# A nanobody against the molybdopterin synthase catalytic subunit

The surface this nanobody covers is a patch of beta strands, bordered by helices and loops, on the molybdopterin synthase catalytic subunit from Botrimarina. It mixes charged, aromatic and aliphatic side chains. Every gain, loss and neutral effect below is a computational estimate, as is every structure.

Target sequence: MSDSAISVQLVTGPIGPSRPLLACDAGAVLLFEGIVRPTENGEPLDALDYEAYEPLTTRELQRLANRTLTDFGLIAMRVEHSVGCVAAGQVSFRLIVAAAHRAEAIGAIDRFINQMKQSIPLWKMPVYRLSND

Starting nanobody: QVQLVESGGGLVQAGGSLRLSCAASGFTFSRNPMRWYRQAPGKEREWVAAIKTDPDLAYYADSVKGRFTISRDNAKNTVYLQMNSLKPEDTAVYYCNVRVYSRRRGIRNYWGQGTQVTVSA

Folding the sequences together gives this model.
Amino acid sequence: MSDSAISVQLVTGPIGPSRPLLACDAGAVLLFEGIVRPTENGEPLDALDYEAYEPLTTRELQRLANRTLTDFGLIAMRVEHSVGCVAAGQVSFRLIVAAAHRAEAIGAIDRFINQMKQSIPLWKMPVYRLSND
Amino acid sequence: QVQLVESGGGLVQAGGSLRLSCAASGFTFSRNPMRWYRQAPGKEREWVAAIKTDPDLAYYADSVKGRFTISRDNAKNTVYLQMNSLKPEDTAVYYCNVRVYSRRRGIRNYWGQGTQVTVSA
Repeated sequence: MSDSAISVQLVTGPIGPSRPLLACDAGAVLLFEGIVRPTENGEPLDALDYEAYEPLTTRELQRLANRTLTDFGLIAMRVEHSVGCVAAGQVSFRLIVAAAHRAEAIGAIDRFINQMKQSIPLWKMPVYRLSND
Repeated sequence: QVQLVESGGGLVQAGGSLRLSCAASGFTFSRNPMRWYRQAPGKEREWVAAIKTDPDLAYYADSVKGRFTISRDNAKNTVYLQMNSLKPEDTAVYYCNVRVYSRRRGIRNYWGQGTQVTVSA
């Protein structure tokens, strides 16, 4: 396999436009995006600032992606997560999965996101809107 | 004003144990992850451990995993580093660290003054 079935990347700042996940044997390709909402704790939010602990964060994301691909029998996965500042309205997380059928892909996305939030060493800090900025 | 004060360092023989404490004030401790770093002479400061606001979520550098345990006590505004099976390469000044957001100053890193740990062969 000349291309890795799994791609994991931490991206400084917002995640750019998506590119297709080419998986010619896929019957389903699903995309999930985490978008920074314009409010946090009832207050207007300018941004989220994400912190990672390298190399641990990338390694643990890779391990989680490997387990997910194997356990759900996926064809391919692409995982992108922001580090640093991501403004409200921008994409901070993108997960694309390719599978033979939709059930595997839906299950994989749900479990991956739940486990990532629980176990991956990423922390977000809200940056609230300042007056007259 | 954010203040971090480390204590508990000292001289210990290889294989021994120490427990470091970091007393924190000037920010909402329970809402912020806490971190330990260390700096050996002539080397860059390196990350050692972090603990999220959920005290069950703790993370470690490879060099200390299985030997060190980070914990926190939100009632006392204190983070701890239990250091077991110490090796001479653990010799360093240990710092606790927090990133705090304020509307006036934005995001700032705060460091304690550090506590010396010396592990003799």

Numbering runs sequentially along each chain, without an antibody scheme. Each variant mutates the reference, the best binder so far.

## The CDR loops and the target's strands

Does P33E+K52N reduce how well the binder holds onto the target? Yes, the predicted hold is reduced. The mutations add an acid to CDR1 and remove a positive charge from CDR2. Neither this variant nor the starting design can be placed reliably on the target, so contacts cannot explain the loss.

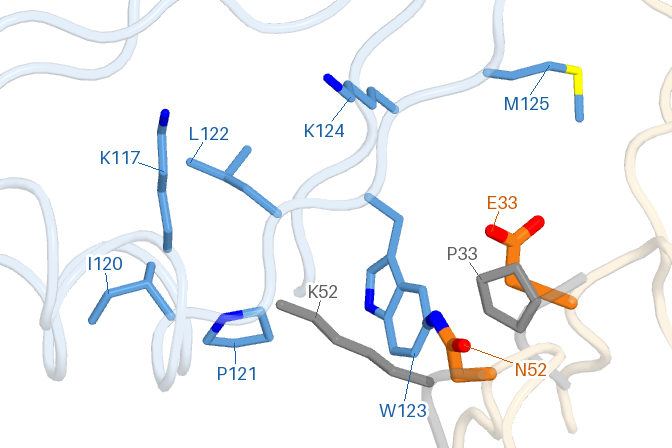
P33E+K52N near target Pro121, Trp123 and Met125, with old side chains gray, new ones orange and target residues blue. Each close-up shows one of several predicted models, with close polar atoms joined by dashes; the text goes by what most predictions agree on, which may be fewer bonds.

What happens to affinity when Y59I+I107F is introduced? Predicted affinity rises sharply, and this variant becomes the reference. In CDR2, Ile59 nestles against target Tyr53, Leu56, Pro121 and Trp123, while in CDR3, Phe107 lies against target Asp49, Met125 and Val127. Both plausibly bury nonpolar surface, but their contributions cannot be separated.

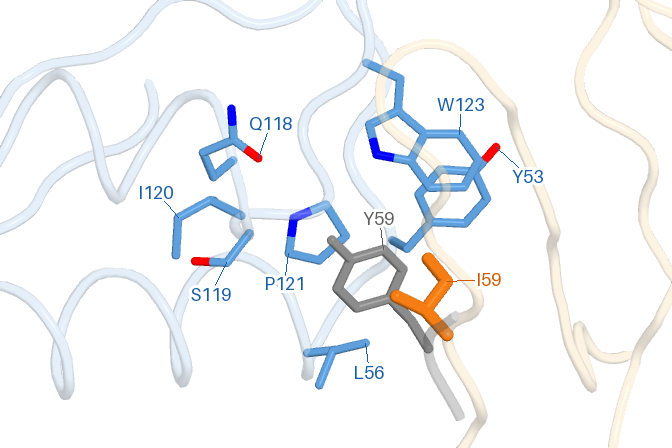
Y59I beside target Tyr53, Leu56, Pro121 and Trp123.

How is the favourability of binding affected by L57I+R103D? It is predicted to stay about the same, so the reference stands. In CDR2, Ile57 meets target Trp123 as leucine does. In CDR3, Asp103 gives up arginine's contact with target Leu130, suggesting that this contact matters little.

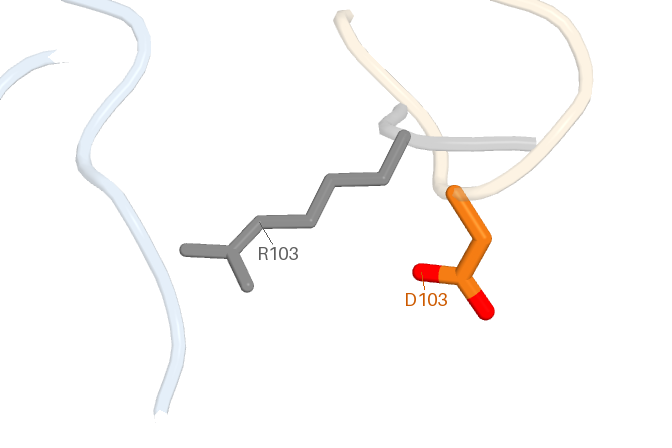
R103D, with the old binder laid onto the new pose and no target residue near enough to draw.

Does R35Y+Y101R compromise binding? Yes, predicted binding suffers badly, and no reliable pose remains. In the reference, CDR1's Arg35 forms a salt bridge with target Glu51 and a hydrogen bond to target Tyr53, while CDR3's Tyr101 rests on target Val127. Tyrosine cannot replace arginine's charge, though either mutation could be responsible.

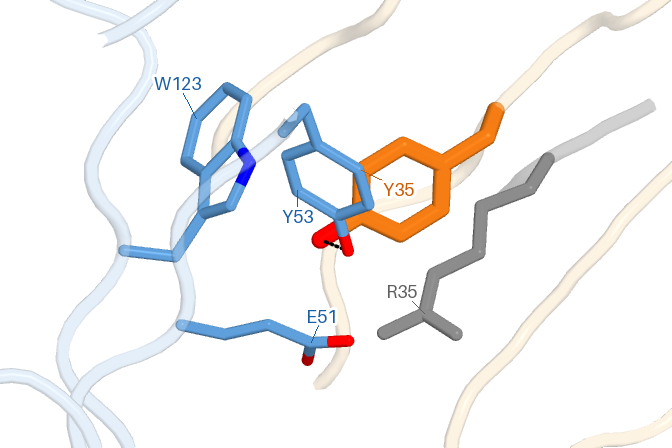
R35Y beside target Glu51, Tyr53 and Trp123.

How does R103G+F107R look for binding? Unremarkable: predicted binding is about unchanged, and the reference stays. Binder Gly103 only grazes target Leu130. Binder Arg107 trades phenylalanine's packing for a salt bridge with target Asp49, while binder Arg99 loses its own bridge to that acid. Binder Arg99 and Tyr101 gain packing against target Glu51 and Met125, respectively, so gains and losses may cancel.

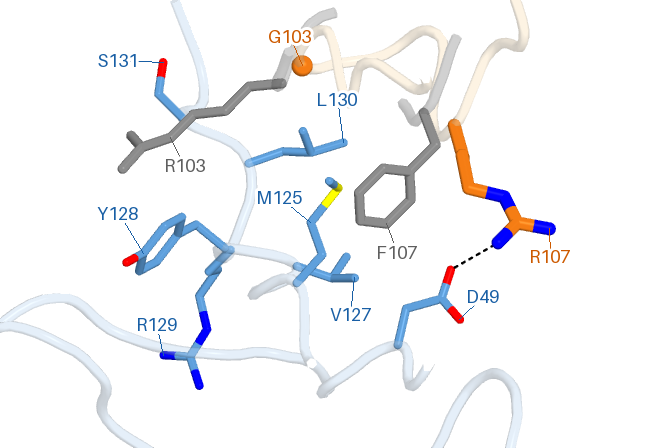
R103G+F107R near target Asp49, Met125, Val127 and Leu130.

Does R35L+F107E loosen the binder's hold? Yes, the modelled hold is far weaker, with no dependable pose. Leucine cannot make binder Arg35's polar bonds to target Glu51 and Tyr53, and binder Glu107 would put a negative charge near target Asp49. Both probably suit this acidic stretch poorly.

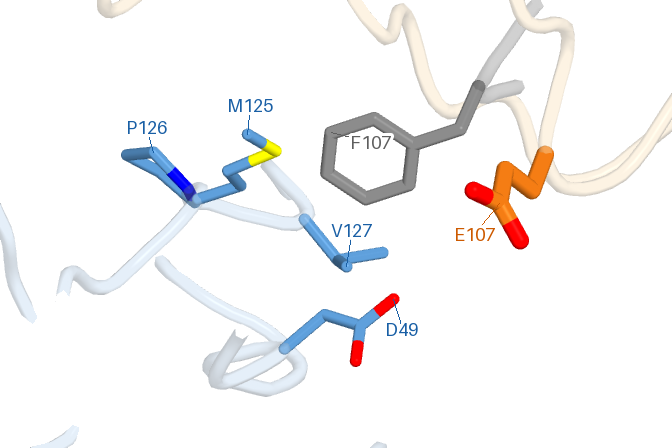
F107E beside target Asp49, Met125 and Val127.

## Around target Trp123 and Glu51

What happens to affinity with K52G+I59Y? Predicted affinity falls steeply, and the binder's placement becomes uncertain. Glycine removes the side chain that binder Lys52 lays against target Trp123. Tyrosine, back at binder position 59, may be too bulky for the nonpolar patch that isoleucine fits.

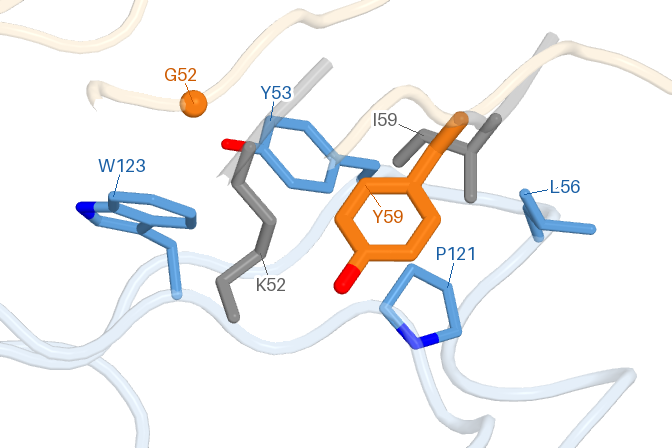
K52G+I59Y near target Tyr53, Leu56, Pro121 and Trp123.

How does I59W+F107H affect the favourability of binding? Computed favourability drops a long way, leaving no trustworthy pose. Tryptophan is hydrophobic but much larger than binder Ile59, so shape may matter beside target Pro121 and Trp123. Histidine also offers target Met125 and Val127 a more polar ring than binder Phe107 does.

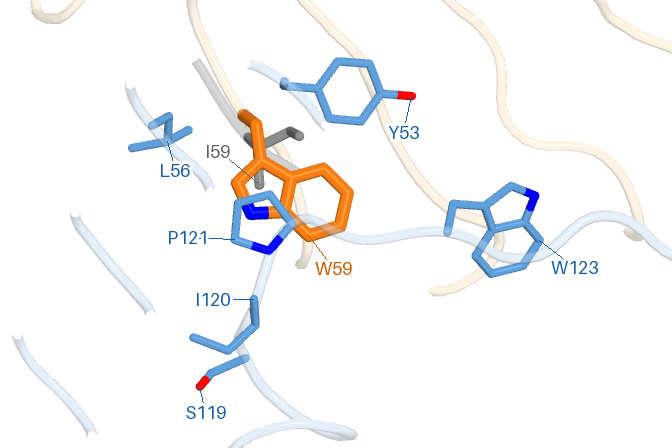
I59W beside target Tyr53, Leu56, Pro121 and Trp123.

Is binding compromised by K52N+I59Y? Yes, it is predicted to weaken. Binder Asn52 keeps lysine's contact with target Trp123. Binder Tyr59 touches target Pro121 and Trp123 but loses Tyr53 and Leu56, and binder Leu57 comes away from Trp123. This suggests that an aromatic ring at 59 sits less snugly than isoleucine.

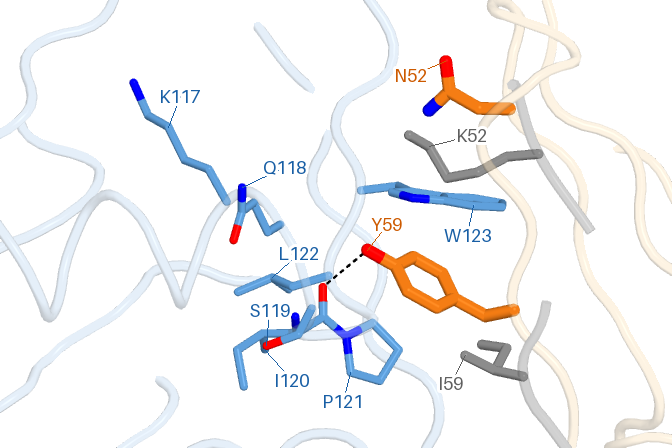
K52N+I59Y near target Pro121, Leu122 and Trp123.

How does R35Q+R99L look for binding? Very poor: predicted binding deteriorates greatly, and the pose is unresolved. In the reference, binder Arg35 pairs with target Glu51, and CDR3's Arg99 with both target Asp49 and Glu51. Neutral replacements cannot form these salt bridges, which is the likely cost.

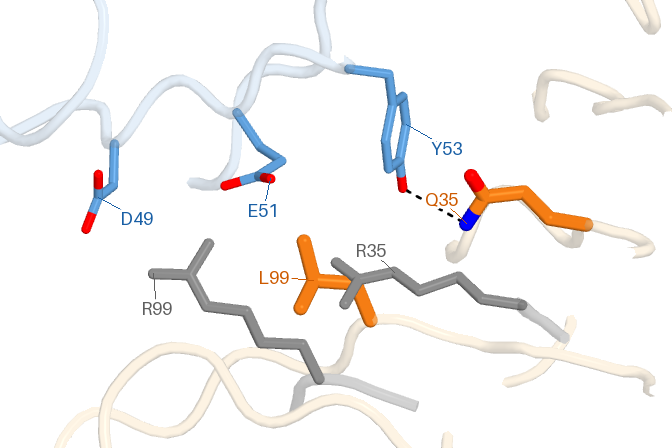
R35Q+R99L beside target Asp49, Glu51 and Tyr53.

Does K52N+F107I reduce the binder's hold? No, the predicted hold becomes firmer, and both mutations enter the reference. Binder Asn52 still meets target Trp123, and the restored Ile107 covers target Asp49, Met125 and Val127 as phenylalanine does. The unchanged partners leave the gain unexplained, but position 107 evidently needs no aromatic ring.

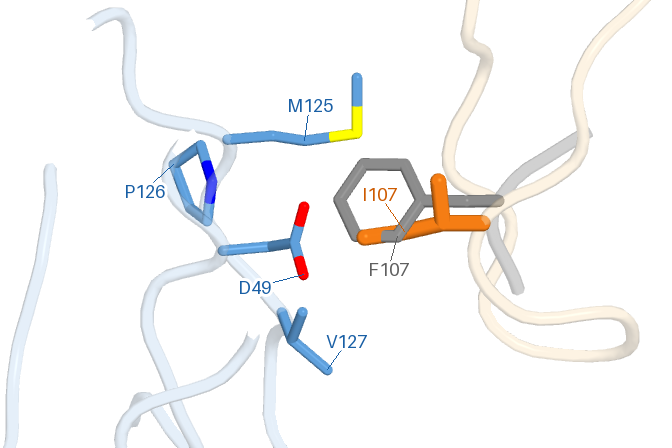
F107I beside target Asp49, Met125 and Val127.

## CDR3 along target Met125 to Ser131

What happens to affinity when N52T+Y101R is introduced? Computed affinity falls heavily, with no convincing pose. In the reference, binder Tyr101 lies on target Met125 and Val127 and hydrogen-bonds to the backbone of target Tyr128. A charged arginine may suit that surface poorly, though branched Thr52 could also disturb the binder's contact with target Trp123.

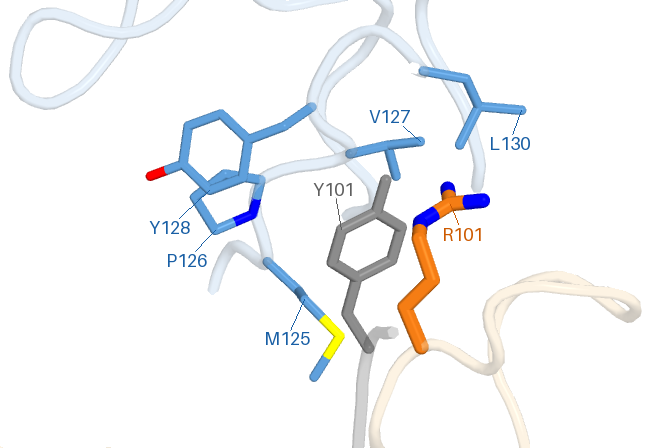
Y101R near target Met125, Val127 and Tyr128, with the variant laid onto the earlier design's pose.

How is the favourability of binding affected by P33E+Y101S? It is predicted to go up, making this the reference. Binder Glu33 keeps proline's contact with target Trp123 and adds a hydrogen bond to target Tyr53, despite lying near the like charge of target Glu51. Binder Ser101 touches target Met125 and hydrogen-bonds to the backbone of target Pro126.

Meanwhile, binder Arg103 leaves target Leu130 for Tyr128 and gains a backbone-to-backbone hydrogen bond with target Ser131, and binder Arg99 reaches target Met125. The small serine may let CDR3 settle closer, though either mutation could supply the gain.

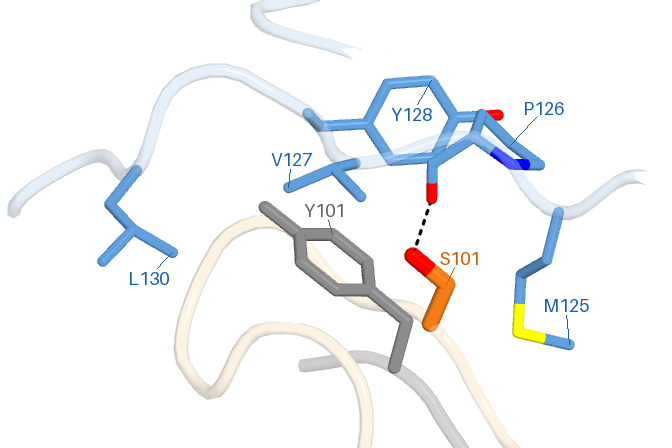
Y101S beside target Met125, Pro126, Val127 and Tyr128.

Does S101Y+I107V compromise binding? Yes, modelled binding weakens. Binder Tyr101 rests on target Val127 without serine's hydrogen bond, and the shorter Val107 retains only target Met125. Binder Arg103 loses target Tyr128 and Ser131, and binder Leu57 loses target Trp123, so the disturbance appears to spread.

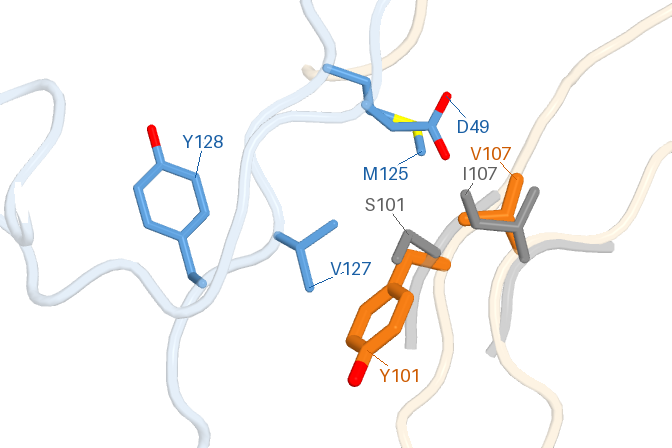
S101Y+I107V near target Asp49, Met125, Val127 and Tyr128, with the old binder laid onto the new pose.

How does R99S+S101G look for binding? Poor, with a large predicted decline. Binder Ser99 still touches target Met125 but forfeits the salt bridges to target Asp49 and Glu51. Binder Gly101 merely brushes Met125 and has no hydroxyl to offer target Pro126, while binder Arg103 loses its bond to target Ser131. These missing polar anchors probably account for the decline.

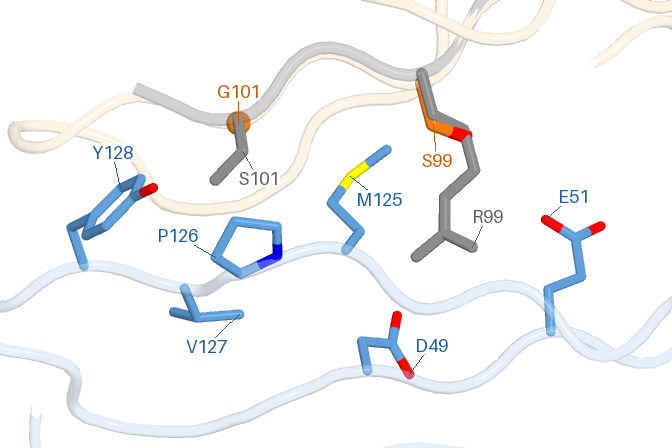
R99S+S101G beside target Asp49, Glu51, Met125 and Pro126.

Does S101L+G106E weaken the binder's hold? Yes, the predicted hold is greatly reduced. Binder Leu101 meets target Val127 but lacks serine's hydroxyl. Further along CDR3, Glu106 finds no steady partner where glycine skims target Leu130. Binder Arg103 loses target Tyr128 and Ser131, and a new salt bridge from binder Arg105 to target Asp46 apparently cannot compensate.

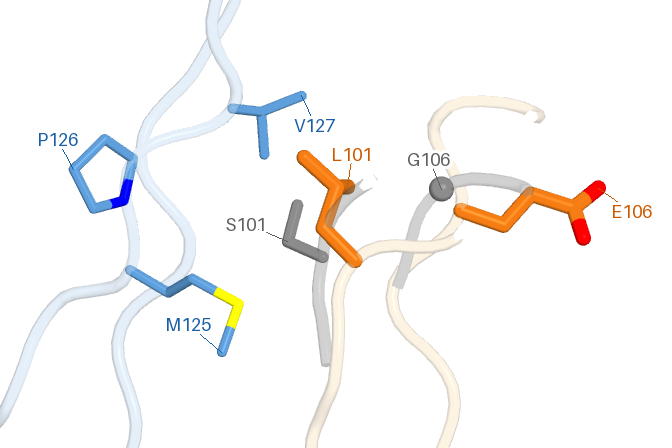
S101L+G106E near target Met125, Pro126 and Val127, with the old binder laid onto the new pose.

## Target Glu43 and Tyr53

What happens to affinity with N52Y+R103E? Expected affinity drops sharply, and no reliable pose emerges. In this reference, binder Arg103 forms a salt bridge with target Glu43, which glutamate would tend to repel. The tolerated R103D comes from an earlier reference without that bridge. A bulky binder Tyr52 could also crowd target Trp123.

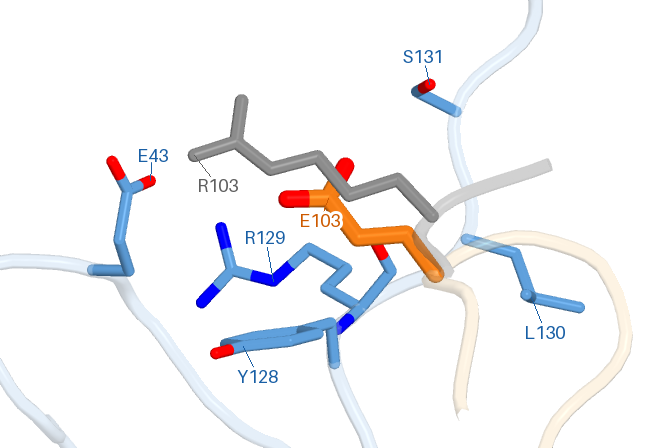
R103E near target Glu43, Tyr128 and Ser131, with the variant laid onto the earlier design's pose.

How does R35P+A50M affect the favourability of binding? Predicted favourability falls a long way, and the pose is uncertain. Proline removes binder Arg35's bonds to target Glu51 and Tyr53 and may distort the binder's strand. In CDR2, methionine may overfill the space where Ala50 meets target Tyr53.

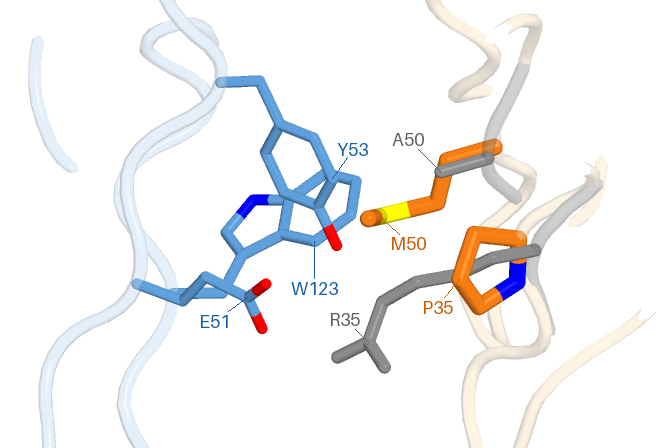
R35P+A50M near target Glu51, Tyr53 and Trp123, with the variant laid onto the earlier design's pose.

## The whole interface

The best design carries P33E+K52N+Y59I+Y101S. It is predicted to bind far better than the start, with moderate confidence in its modelled interface.

Final nanobody: QVQLVESGGGLVQAGGSLRLSCAASGFTFSRNEMRWYRQAPGKEREWVAAINTDPDLAIYADSVKGRFTISRDNAKNTVYLQMNSLKPEDTAVYYCNVRVSSRRRGIRNYWGQGTQVTVSA

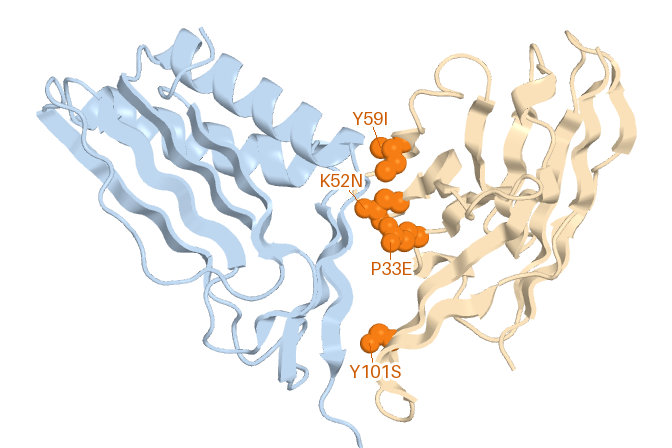
The final complex, with the target pale blue, the binder pale orange and side chains that differ from the start as orange spheres.

Because the mutations come in pairs, preferences at single positions are inferences. The predictions favour a compact, branched hydrophobe, binder Ile59, against target Tyr53, Leu56, Pro121 and Trp123. Binder Glu33, Ala50, Asn52 and Leu57 surround the same aromatic residues. Two untested framework contacts add support: binder Trp47 on target Tyr53, and binder Asp62 paired with target Arg59.

They also favour binder arginines at 35 and 99 facing the target's Asp49 and Glu51. Along the target's Met125 strand, they favour a small hydrogen-bonding serine at binder position 101 and isoleucine at 107, with binder Arg103 reaching target Glu43, Tyr128 and Ser131.

The binder changes to avoid, on these predictions, are loss of positive charge at 35 or 99, large rings at 59, an acid at 107, replacement of Ser101 by glycine or a bulky residue, and charge reversal at 103 once it pairs with target Glu43.